# Reading a nanobody interface on bleomycin resistance protein

The target is a bacterial bleomycin resistance protein, from a family that sequesters the antibiotic bleomycin. The binder is a nanobody, and its site spans several of the target's strands and neighbouring loops. All structures and changes in binding described here are computed, not measured.

Target sequence: MLSDTAIPTLPSRDLDETIEFYSQLGFQVHFDPAPLNPYVILRRGTIELHFFQLLEIVPAESYGGCYLRVSDVDTLFSEFSEQCLPILGIPRLGTIEGKPWGMREFYVVDPSGNLIRVGQPIS

Starting nanobody: QVQLVESGGGLVQAGGSLRLSCAASGSIGFNYVVGWYRQAPGKQRELVAAILDGGDIVYADSVKGRFTLSRDNAKNTVYLQMNSLKPEDTAVYYCNVDGPDDYWGQGTQVTVSS

The two are predicted to dock like this:
């Protein structure tokens, strides 16, 4: 059953760098041969992220990000953890934990400084 | 790189009110969670109230109906209005931003006398 969805569009300082990072996390690359501006679509299962080029990004000062609500946050975290991402700096993988607001969450900071928060409700 | 500056704590009689402020220096991302925690002597730090990344506000059961969390985006400031204060509300109150890093203020003491 298809339902209405929203798709995040995030800035990237370097689209090749972004592609490499997310491909390591199991995203697949789609290209649109028509666009006037550099633009990339990345998909992992039902998760879809769009990126536009913004060369002047300072990753430590980025406001970019989104929340991914997923059906199995622990499995996704385990798969990302196998990729030996840094635990400090940019990019990095955060730790997974239960939050006092009823969500089990971890996060990823990509090379452009986007904060990707990933969570699942605690039943 | 976010720095948090808390203000508004102090000594107040039971039944009174205080308004805590937390001013952020630097950028708070759209999907950050912003709020207040407190820690009484000998107890674990506990959530008081938070504005979630979707804008929903959650409150601890012990403060619901008495405390109100609000946000002024133009001033990059979060407020905790505390009404009907009880001696049990005595604690150090901490502002927190749950973003790419976990940012905490230094804490402000709230003391509610009976």
């Amino acid at each position: 059953m298809l339902s209405d969805t929203a798709i995040p569009t995030l800035p990237s300082r370097d689209l090749d760098e972004t592609i490499e990072f997310y491909s390591q996390l199991g995203f697949q690359v789609h290209f649109d041969p028509a666009p006037l501006n550099p633009y990339v679509i990345l998909r992992r299962g039902t998760i879809e992220l769009h990126f536009f080029q913004l060369l002047e990004i300072v990753p430590a000062e980025s406001y970019g990000g989104c929340y991914l609500r997923v059906s199995d946050v622990d499995t996704l975290f385990s798969e990302f953890s196998e990729q030996c991402l840094p635990i400090l700096g940019i990019p990095r993988l955060g730790t997974i934990e239960g939050k006092p607001w009823g969500m089990r969450e971890f996060y990823v900071v990509d090379p452009s400084g986007n904060l990707i928060r990933v969570g699942q409700p605690i039943s | 790189q976010v720095q948090l500056v808390e203000s508004g704590g102090g000594l107040v009689q039971a039944g009174g009110s205080l308004r805590l402020s937390c001013a952020a220096s630097g950028s708070i991302g759209f999907n950050y969670v912003v709020g207040w925690y407190r820690q009484a002597p000998g107890k674990q730090r506990e959530l008081v109230a938070a504005i979630l990344d979707g804008g929903d506000i959650v409150y601890a059961d012990s403060v619901k109906g008495r405390f109100t969390l609000s946000r002024d985006n133009a001033k990059n400031t979060v407020y905790l209005q505390m009404n009907s204060l009880k001696p049990e509300d005595t604690a150090v109150y901490y502002c927190n931003v749950d973003g790419p890093d976990d940012y905490w203020g230094q804490g402000t003491q709230v003391t509610v006398s009976s």

On the target, the strands supply Gly65, Cys66, Tyr67, Val109, Leu115 and Tyr107, along with the charged Glu97, Lys99, Glu105 and Arg117. The loops add Tyr63, Arg92, Pro100 and Trp101.

Numbering runs sequentially along each chain rather than following an antibody scheme. Every substitution is in the nanobody and is made on the template, the best design so far.

## Design 1

In CDR1, Tyr32 rests against the target's Leu115. Does Tyr32→Phe improve or worsen predicted binding?

Prediction: It worsens it. No reliable binding pose emerges. Phenylalanine lacks only the hydroxyl, so that group may matter, although the contacts do not show why.

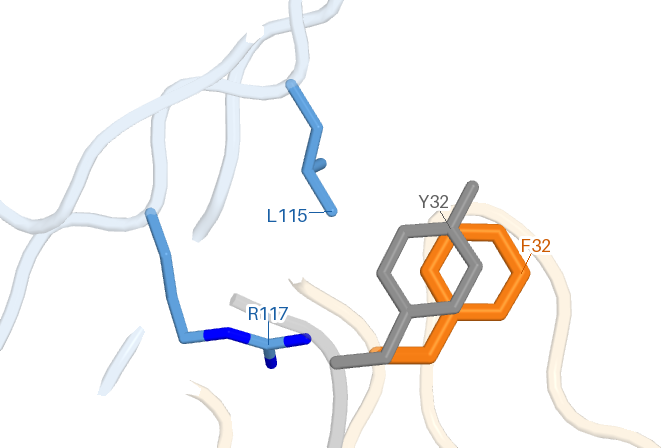
Tyr32→Phe beside the target's Leu115 and Arg117, with the old side chain gray, the new one orange and target residues blue. Each close-up shows one of several predicted models, with close polar atoms joined by dashes; the text follows the consensus of the predictions, so the two can differ.

## Design 2

In CDR3, the nanobody's Pro100 lies against the target's Val109 and Leu115 and makes a backbone hydrogen bond to Tyr107. Asp101 forms a salt bridge with the target's Arg92. What does Pro100→Ile/Asp101→Tyr do to modelled binding?

Prediction: It impairs it. The binder's placement becomes uncertain. Losing proline's rigidity or aspartate's charge could each be responsible.

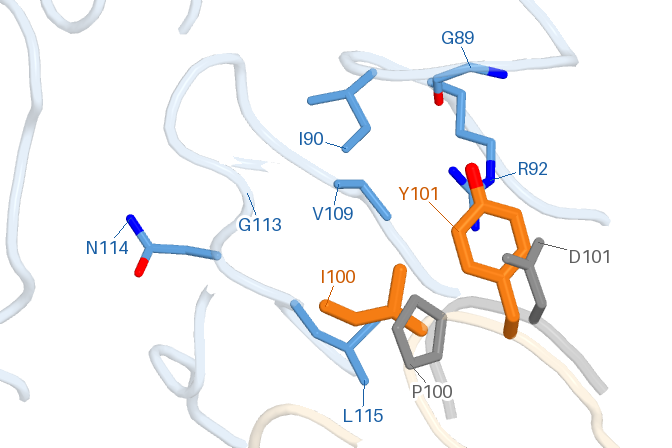
Pro100→Ile/Asp101→Tyr laid onto the template's pose, near the target's Arg92, Val109 and Leu115.

## Design 3

Gly29 in CDR1 grazes the target's Tyr63, and Asp53 in CDR2 sits against its Tyr67. How does Gly29→Val/Asp53→Lys compare with the template?

Prediction: It probably underperforms. No dependable pose is found. Valine may restrict the loop, or a long, positive lysine may fit poorly near the target's Arg117.

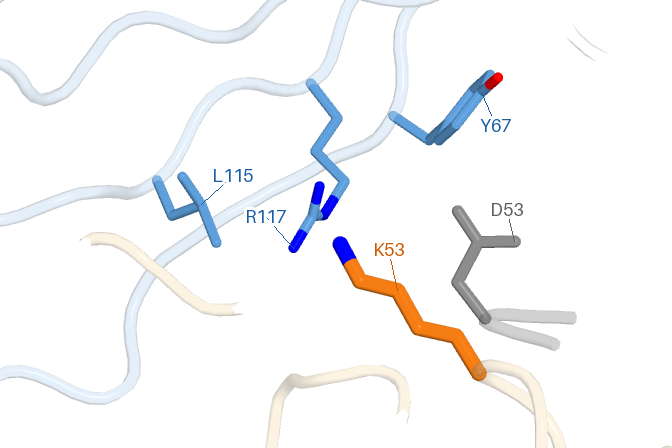
Asp53→Lys with the target's Tyr67, Leu115 and Arg117.

## Design 4

Ser27 in CDR1 touches the target's Tyr63 and hydrogen-bonds to it. Is Ser27→Arg tolerated without loss of predicted affinity?

Prediction: Yes, with expected affinity about unchanged. Arginine keeps the contact with Tyr63 but lacks the hydrogen bond, perhaps an even trade for its larger surface. The template keeps serine.

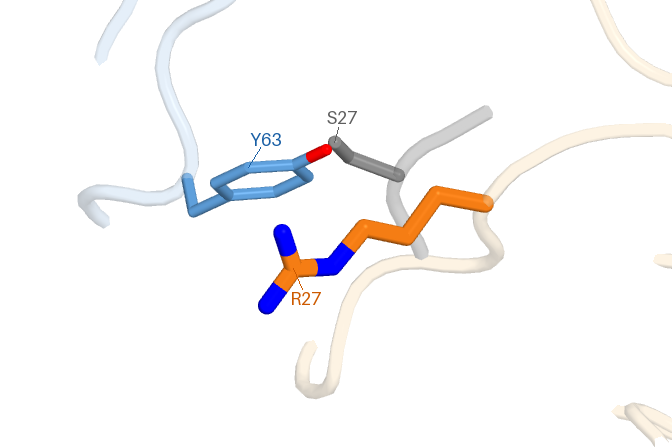
Ser27→Arg next to the target's Tyr63.

## Design 5

Leu52 in CDR2 leans on the target's Trp101. Is Leu52→Trp expected to strengthen or weaken binding?

Prediction: It weakens it. The complex is no longer modelled with confidence. Two tryptophans can stack, but there may be too little room here for a second large ring system.

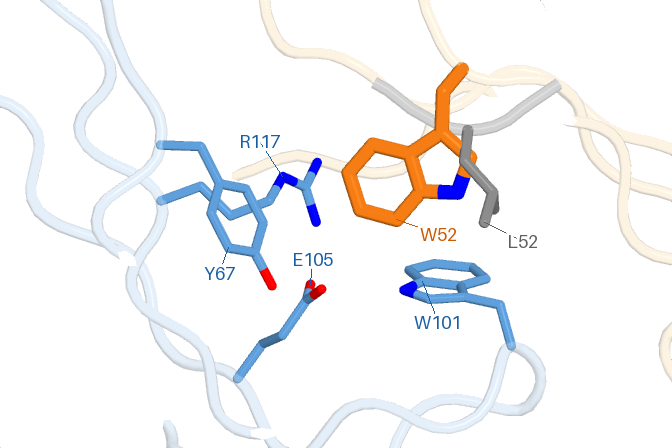
Leu52→Trp among the target's Tyr67, Trp101, Glu105 and Arg117.

## Design 6

In CDR1, Phe30 has no lasting contact with the target. Asn31 touches the target's Leu115, hydrogen-bonds to the backbone of Cys66 and Leu115, and bonds to Arg117 through its own backbone. Briefly, what is the forecast for Phe30→Asp/Asn31→Ser?

Prediction: Binding improves, and this becomes the template. Ser31 keeps the Cys66 and Arg117 bonds and nestles against Gly65 and Leu115, while Asp30 only brushes Tyr63. The smaller serine may fit the strands more closely, but neither substitution can be credited alone. The nanobody's Asp53 now lies near the target's like-charged Glu105.

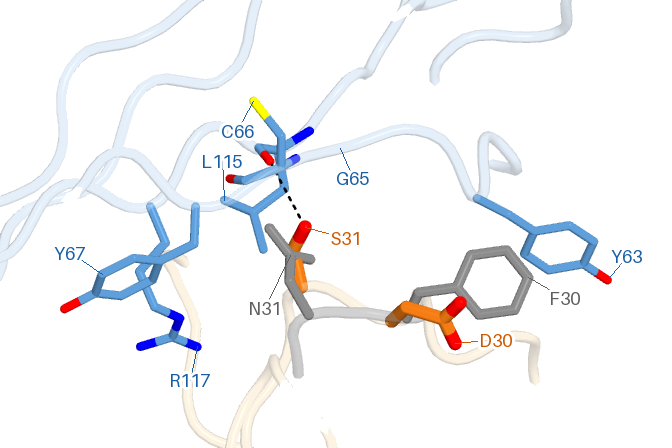
Phe30→Asp/Asn31→Ser with the target's Tyr63, Gly65, Cys66, Leu115 and Arg117.

## Design 7

Ser27 still touches and hydrogen-bonds to the target's Tyr63. How does Ser27→Arg fare against the template that carries Asp30 and Ser31?

Prediction: It probably outperforms it, and Arg27 is carried forward. This time arginine makes both the contact and the hydrogen bond with Tyr63. The altered CDR1 may present it better, which suggests that a substitution's value depends on its neighbours.

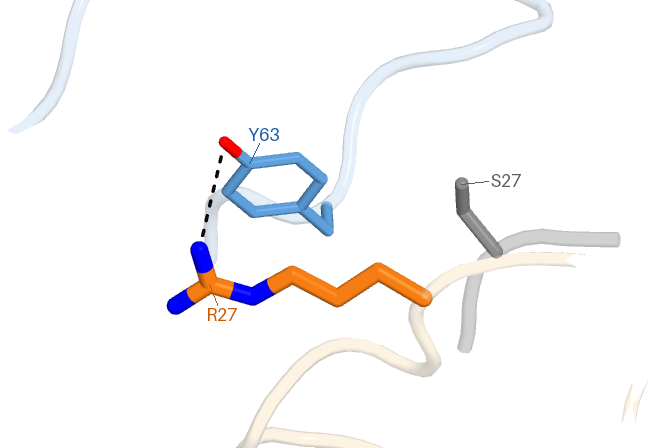
Ser27→Arg alongside the target's Tyr63.

## Design 8

Asp53 lies against the target's Tyr67 and hydrogen-bonds to its backbone. Can the binder take Asp53→Ala without losing predicted affinity?

Prediction: Yes, and expected affinity rises greatly, so Ala53 joins the template. Alanine gives up the hydrogen bond but stays against Tyr67. Removing a negative charge near the target's Glu105, without adding bulk, probably outweighs the lost bond.

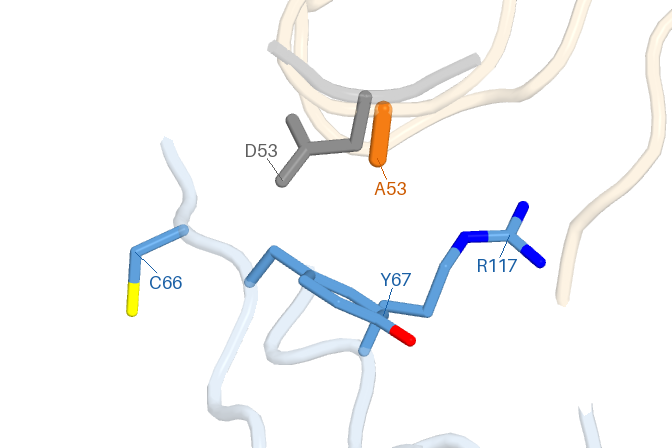
Asp53→Ala near the target's Cys66, Tyr67 and Arg117.

## Design 9

Ile28 in CDR1 skims the target's Tyr63. Ser31 fits against its Gly65, Cys66 and Leu115, with hydrogen bonds to Leu115 and Arg117. Does Ile28→Thr/Ser31→Asp help or hurt modelled binding?

Prediction: It hurts it badly. No trustworthy pose results. Burying a carboxylate against the target's backbone would be costly, though threonine may also unsettle the loop.

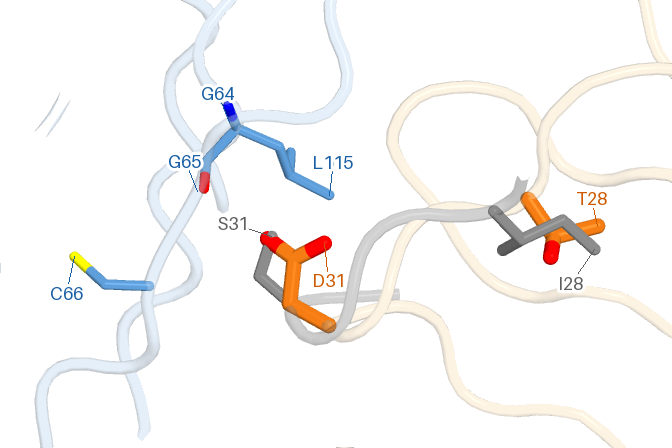
Ile28→Thr/Ser31→Asp by the target's Gly64, Gly65, Cys66 and Leu115.

## Design 10

Ala53 contacts the target's Tyr67, and Asp101 pairs with its Arg92. What effect on binding is expected from Ala53→Pro/Asp101→Asn?

Prediction: It is severely impaired. Pro53 still meets Tyr67, but neutral Asn101 hardly reaches Arg92, and the nanobody's Asp98 loses a hydrogen bond to the target's Tyr107. The missing salt bridge is a plausible cause, as is proline's constraint on CDR2.

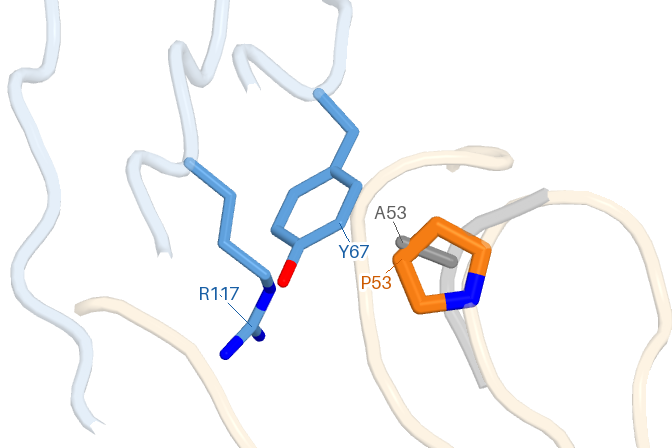
Ala53→Pro with the target's Tyr67 and Arg117.

## Design 11

Asp98 in CDR3 forms salt bridges with the target's Lys99 and Arg117, touches Trp101 and hydrogen-bonds to Tyr107. Gly99 makes only glancing contact with Tyr107 and Arg117. Where does Asp98→Glu/Gly99→Met stand relative to the template?

Prediction: It probably falls far below it. Glu98 keeps both salt bridges but loses Trp101 and Tyr107, while Met99 adds little contact. The nanobody's Ser31 also loses part of its hold. Either longer side chain could be shifting the fit, so conserving charge does not appear sufficient.

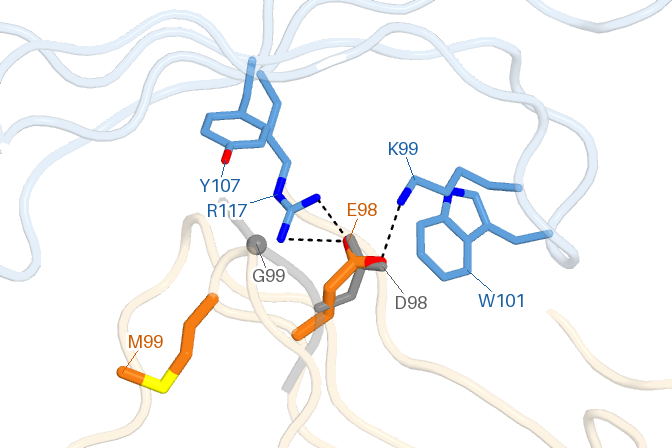
Asp98→Glu/Gly99→Met among the target's Lys99, Trp101, Tyr107 and Arg117.

## Design 12

Val33 in CDR1 sits against the target's Trp101 and Arg117, and Asp101 bridges to its Arg92. Does predicted affinity survive Val33→Gln/Asp101→Tyr?

Prediction: No, it is expected to drop sharply. The binder has no well-defined placement. A compact nonpolar side chain turns long and polar while a salt bridge becomes impossible, and their shares in the loss cannot be separated.

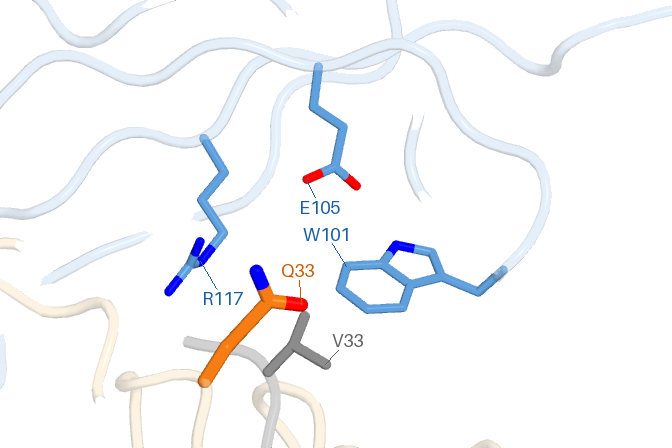
Val33→Gln near the target's Trp101, Glu105 and Arg117.

## Design 13

The methyl group of Ala53 meets the target's Tyr67. Would Ala53→Tyr raise or lower computed binding strength?

Prediction: It lowers it greatly. Tyr53 reaches the target's Cys66 as well as Tyr67, so lost contact at this position is not the explanation. The space probably suits a small side chain, with a ring fitting only under strain.

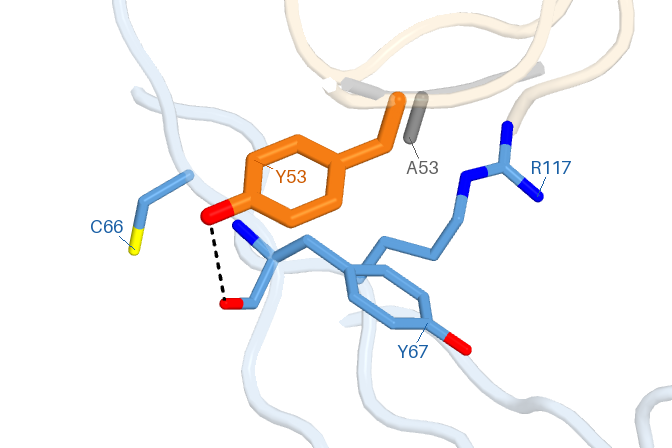
Ala53→Tyr against the target's Cys66, Tyr67 and Arg117.

## Design 14

The ring of Tyr32 lies on the target's Leu115. In brief, what does Tyr32→Ser mean for predicted binding?

Prediction: It impairs it heavily. Ser32 only skirts Leu115 and Arg117, and a new backbone hydrogen bond from Asp30 to the target's Tyr63 does not compensate. A hydroxyl without the ring apparently cannot fill this space.

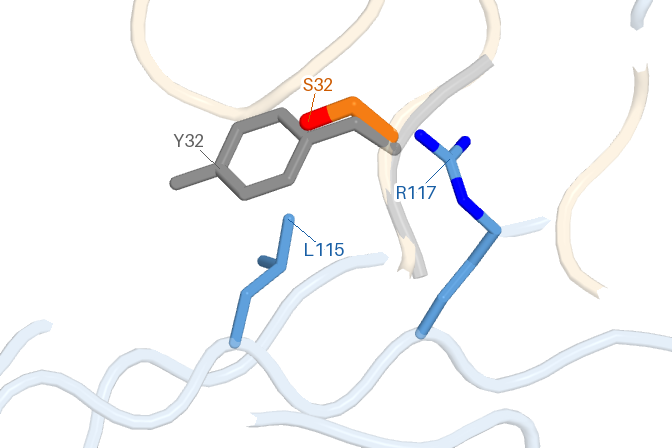
Tyr32→Ser beside the target's Leu115 and Arg117.

## Design 15

With Tyr32 against the target's Leu115 as the reference, how does Tyr32→Arg perform?

Prediction: It probably does much worse. Arg32 still touches Leu115, but the nanobody's Val33 loses contact with the target's Arg117. Added positive charge may be unwelcome there. Taken with phenylalanine and serine, this suggests that both tyrosine's ring and its hydroxyl matter.

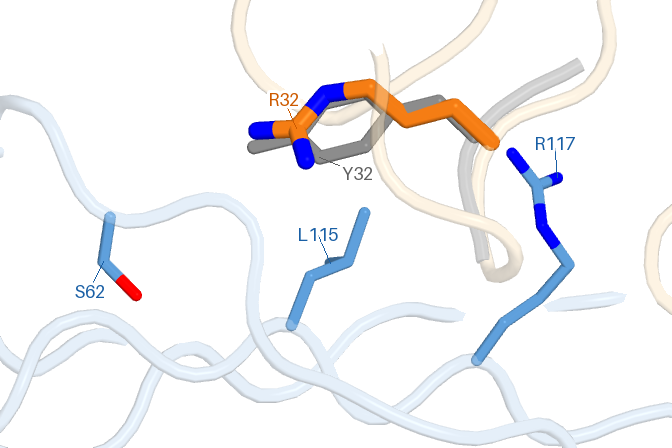
Tyr32→Arg with the target's Ser62, Leu115 and Arg117.

## Design 16

The nanobody's Pro100 nestles against the target's Tyr107, Val109 and Leu115. Is Pro100→Glu accepted with no cost in modelled affinity?

Prediction: No, the expected loss is large. Glu100 makes backbone hydrogen bonds to Arg92 and Tyr107 but gives up the nonpolar packing, and Ser31 slips off the target's Gly65 and Leu115. This hydrophobic patch seems to favor proline's compact ring over a flexible, charged chain.

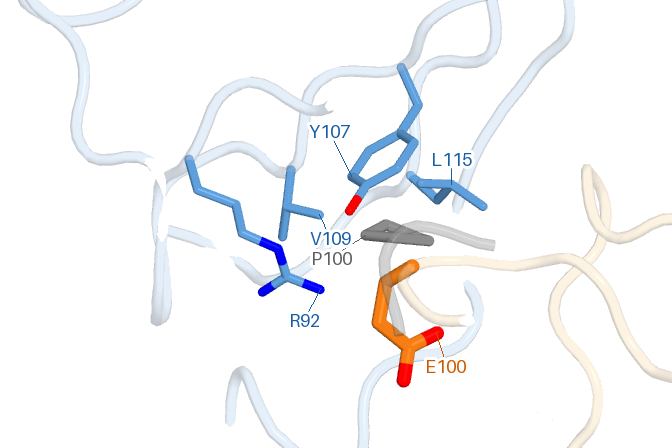
Pro100→Glu near the target's Arg92, Tyr107, Val109 and Leu115.

## Design 17

Gly99 in CDR3 has only faint contact with the target's Tyr107 and Arg117. Does Gly99→Tyr make predicted binding better or worse?

Prediction: Much worse. Tyr99 gains contact with the target's Leu115, but Ser31 loses its own, and Asp98 loses the bond to Tyr107. As may also be true of methionine here, the side chain seems to disturb neighbours that glycine leaves in place.

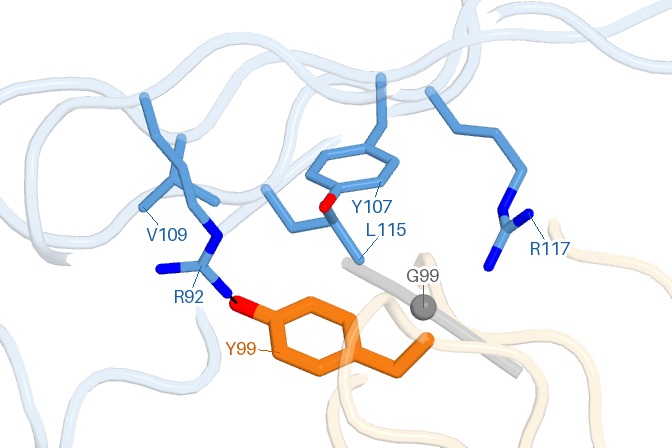
Gly99→Tyr among the target's Arg92, Tyr107, Val109, Leu115 and Arg117.

## Design 18

Leu52 touches the target's Trp101, and the nanobody's Pro100 covers Tyr107, Val109 and Leu115. What is the outlook for binding with Leu52→Val/Pro100→Ile?

Prediction: It is strongly impaired. Val52 still reaches Trp101, but Ile100 leaves the hydrophobic patch and makes only a backbone hydrogen bond to Arg92. Asp98 again loses its bond to Tyr107. Proline's shape may matter as much as its nonpolar character, though valine could share the blame.

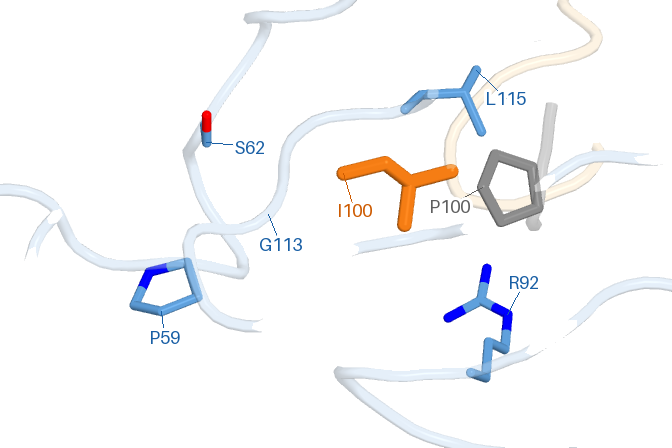
Pro100→Ile, with the old binder laid onto the new pose, near the target's Pro59, Ser62, Arg92, Gly113 and Leu115.

## The best design

The best is design 8, which carries Ser27→Arg/Phe30→Asp/Asn31→Ser/Asp53→Ala. It is predicted to bind far better than the starting nanobody, and its interface is modelled with confidence.

Final sequence: QVQLVESGGGLVQAGGSLRLSCAASGRIGDSYVVGWYRQAPGKQRELVAAILAGGDIVYADSVKGRFTLSRDNAKNTVYLQMNSLKPEDTAVYYCNVDGPDDYWGQGTQVTVSS

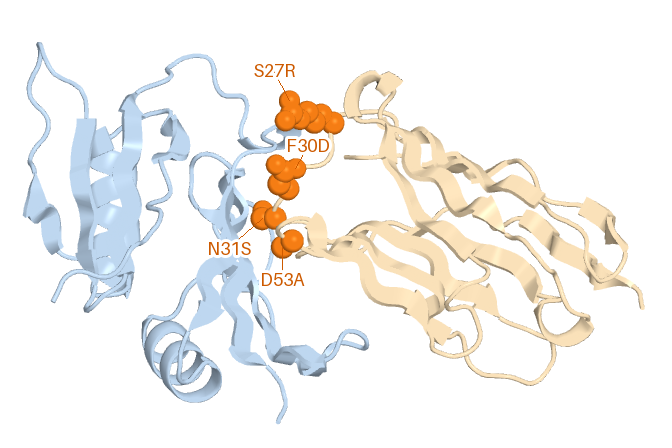
The whole final complex, with the target pale blue, the binder pale orange and the side chains that differ from the start as orange spheres.

## What this target wants from a binder

In CDR1, the predictions favor a small polar Ser31 against the target's Gly65, Cys66 and Leu115, followed by Tyr32 on Leu115 and a compact Val33 against Trp101 and Arg117. Arg27 beside the target's Tyr63 helps once Asp30 and Ser31 are present.

In CDR2, they favor Leu52 on the target's Trp101 and a small, uncharged Ala53 against Tyr67, the clearest gain from a single substitution. Framework residues Tyr37 and Leu47 touch the target's Pro100 but were not varied.

In CDR3, they favor Asp98 between the target's Lys99 and Arg117, no side chain at position 99, proline at 100 on the hydrophobic patch, and Asp101 paired with Arg92. Support for these two aspartates and for Ser31 and Val33 is less direct, since they changed only in pairs with other residues.

The predictions argue against large rings at binder positions 52, 53 and 99, negative charge at 53 or 100, and replacing Tyr32. Here, an extra contact appears to be worth little if it disturbs those already in place.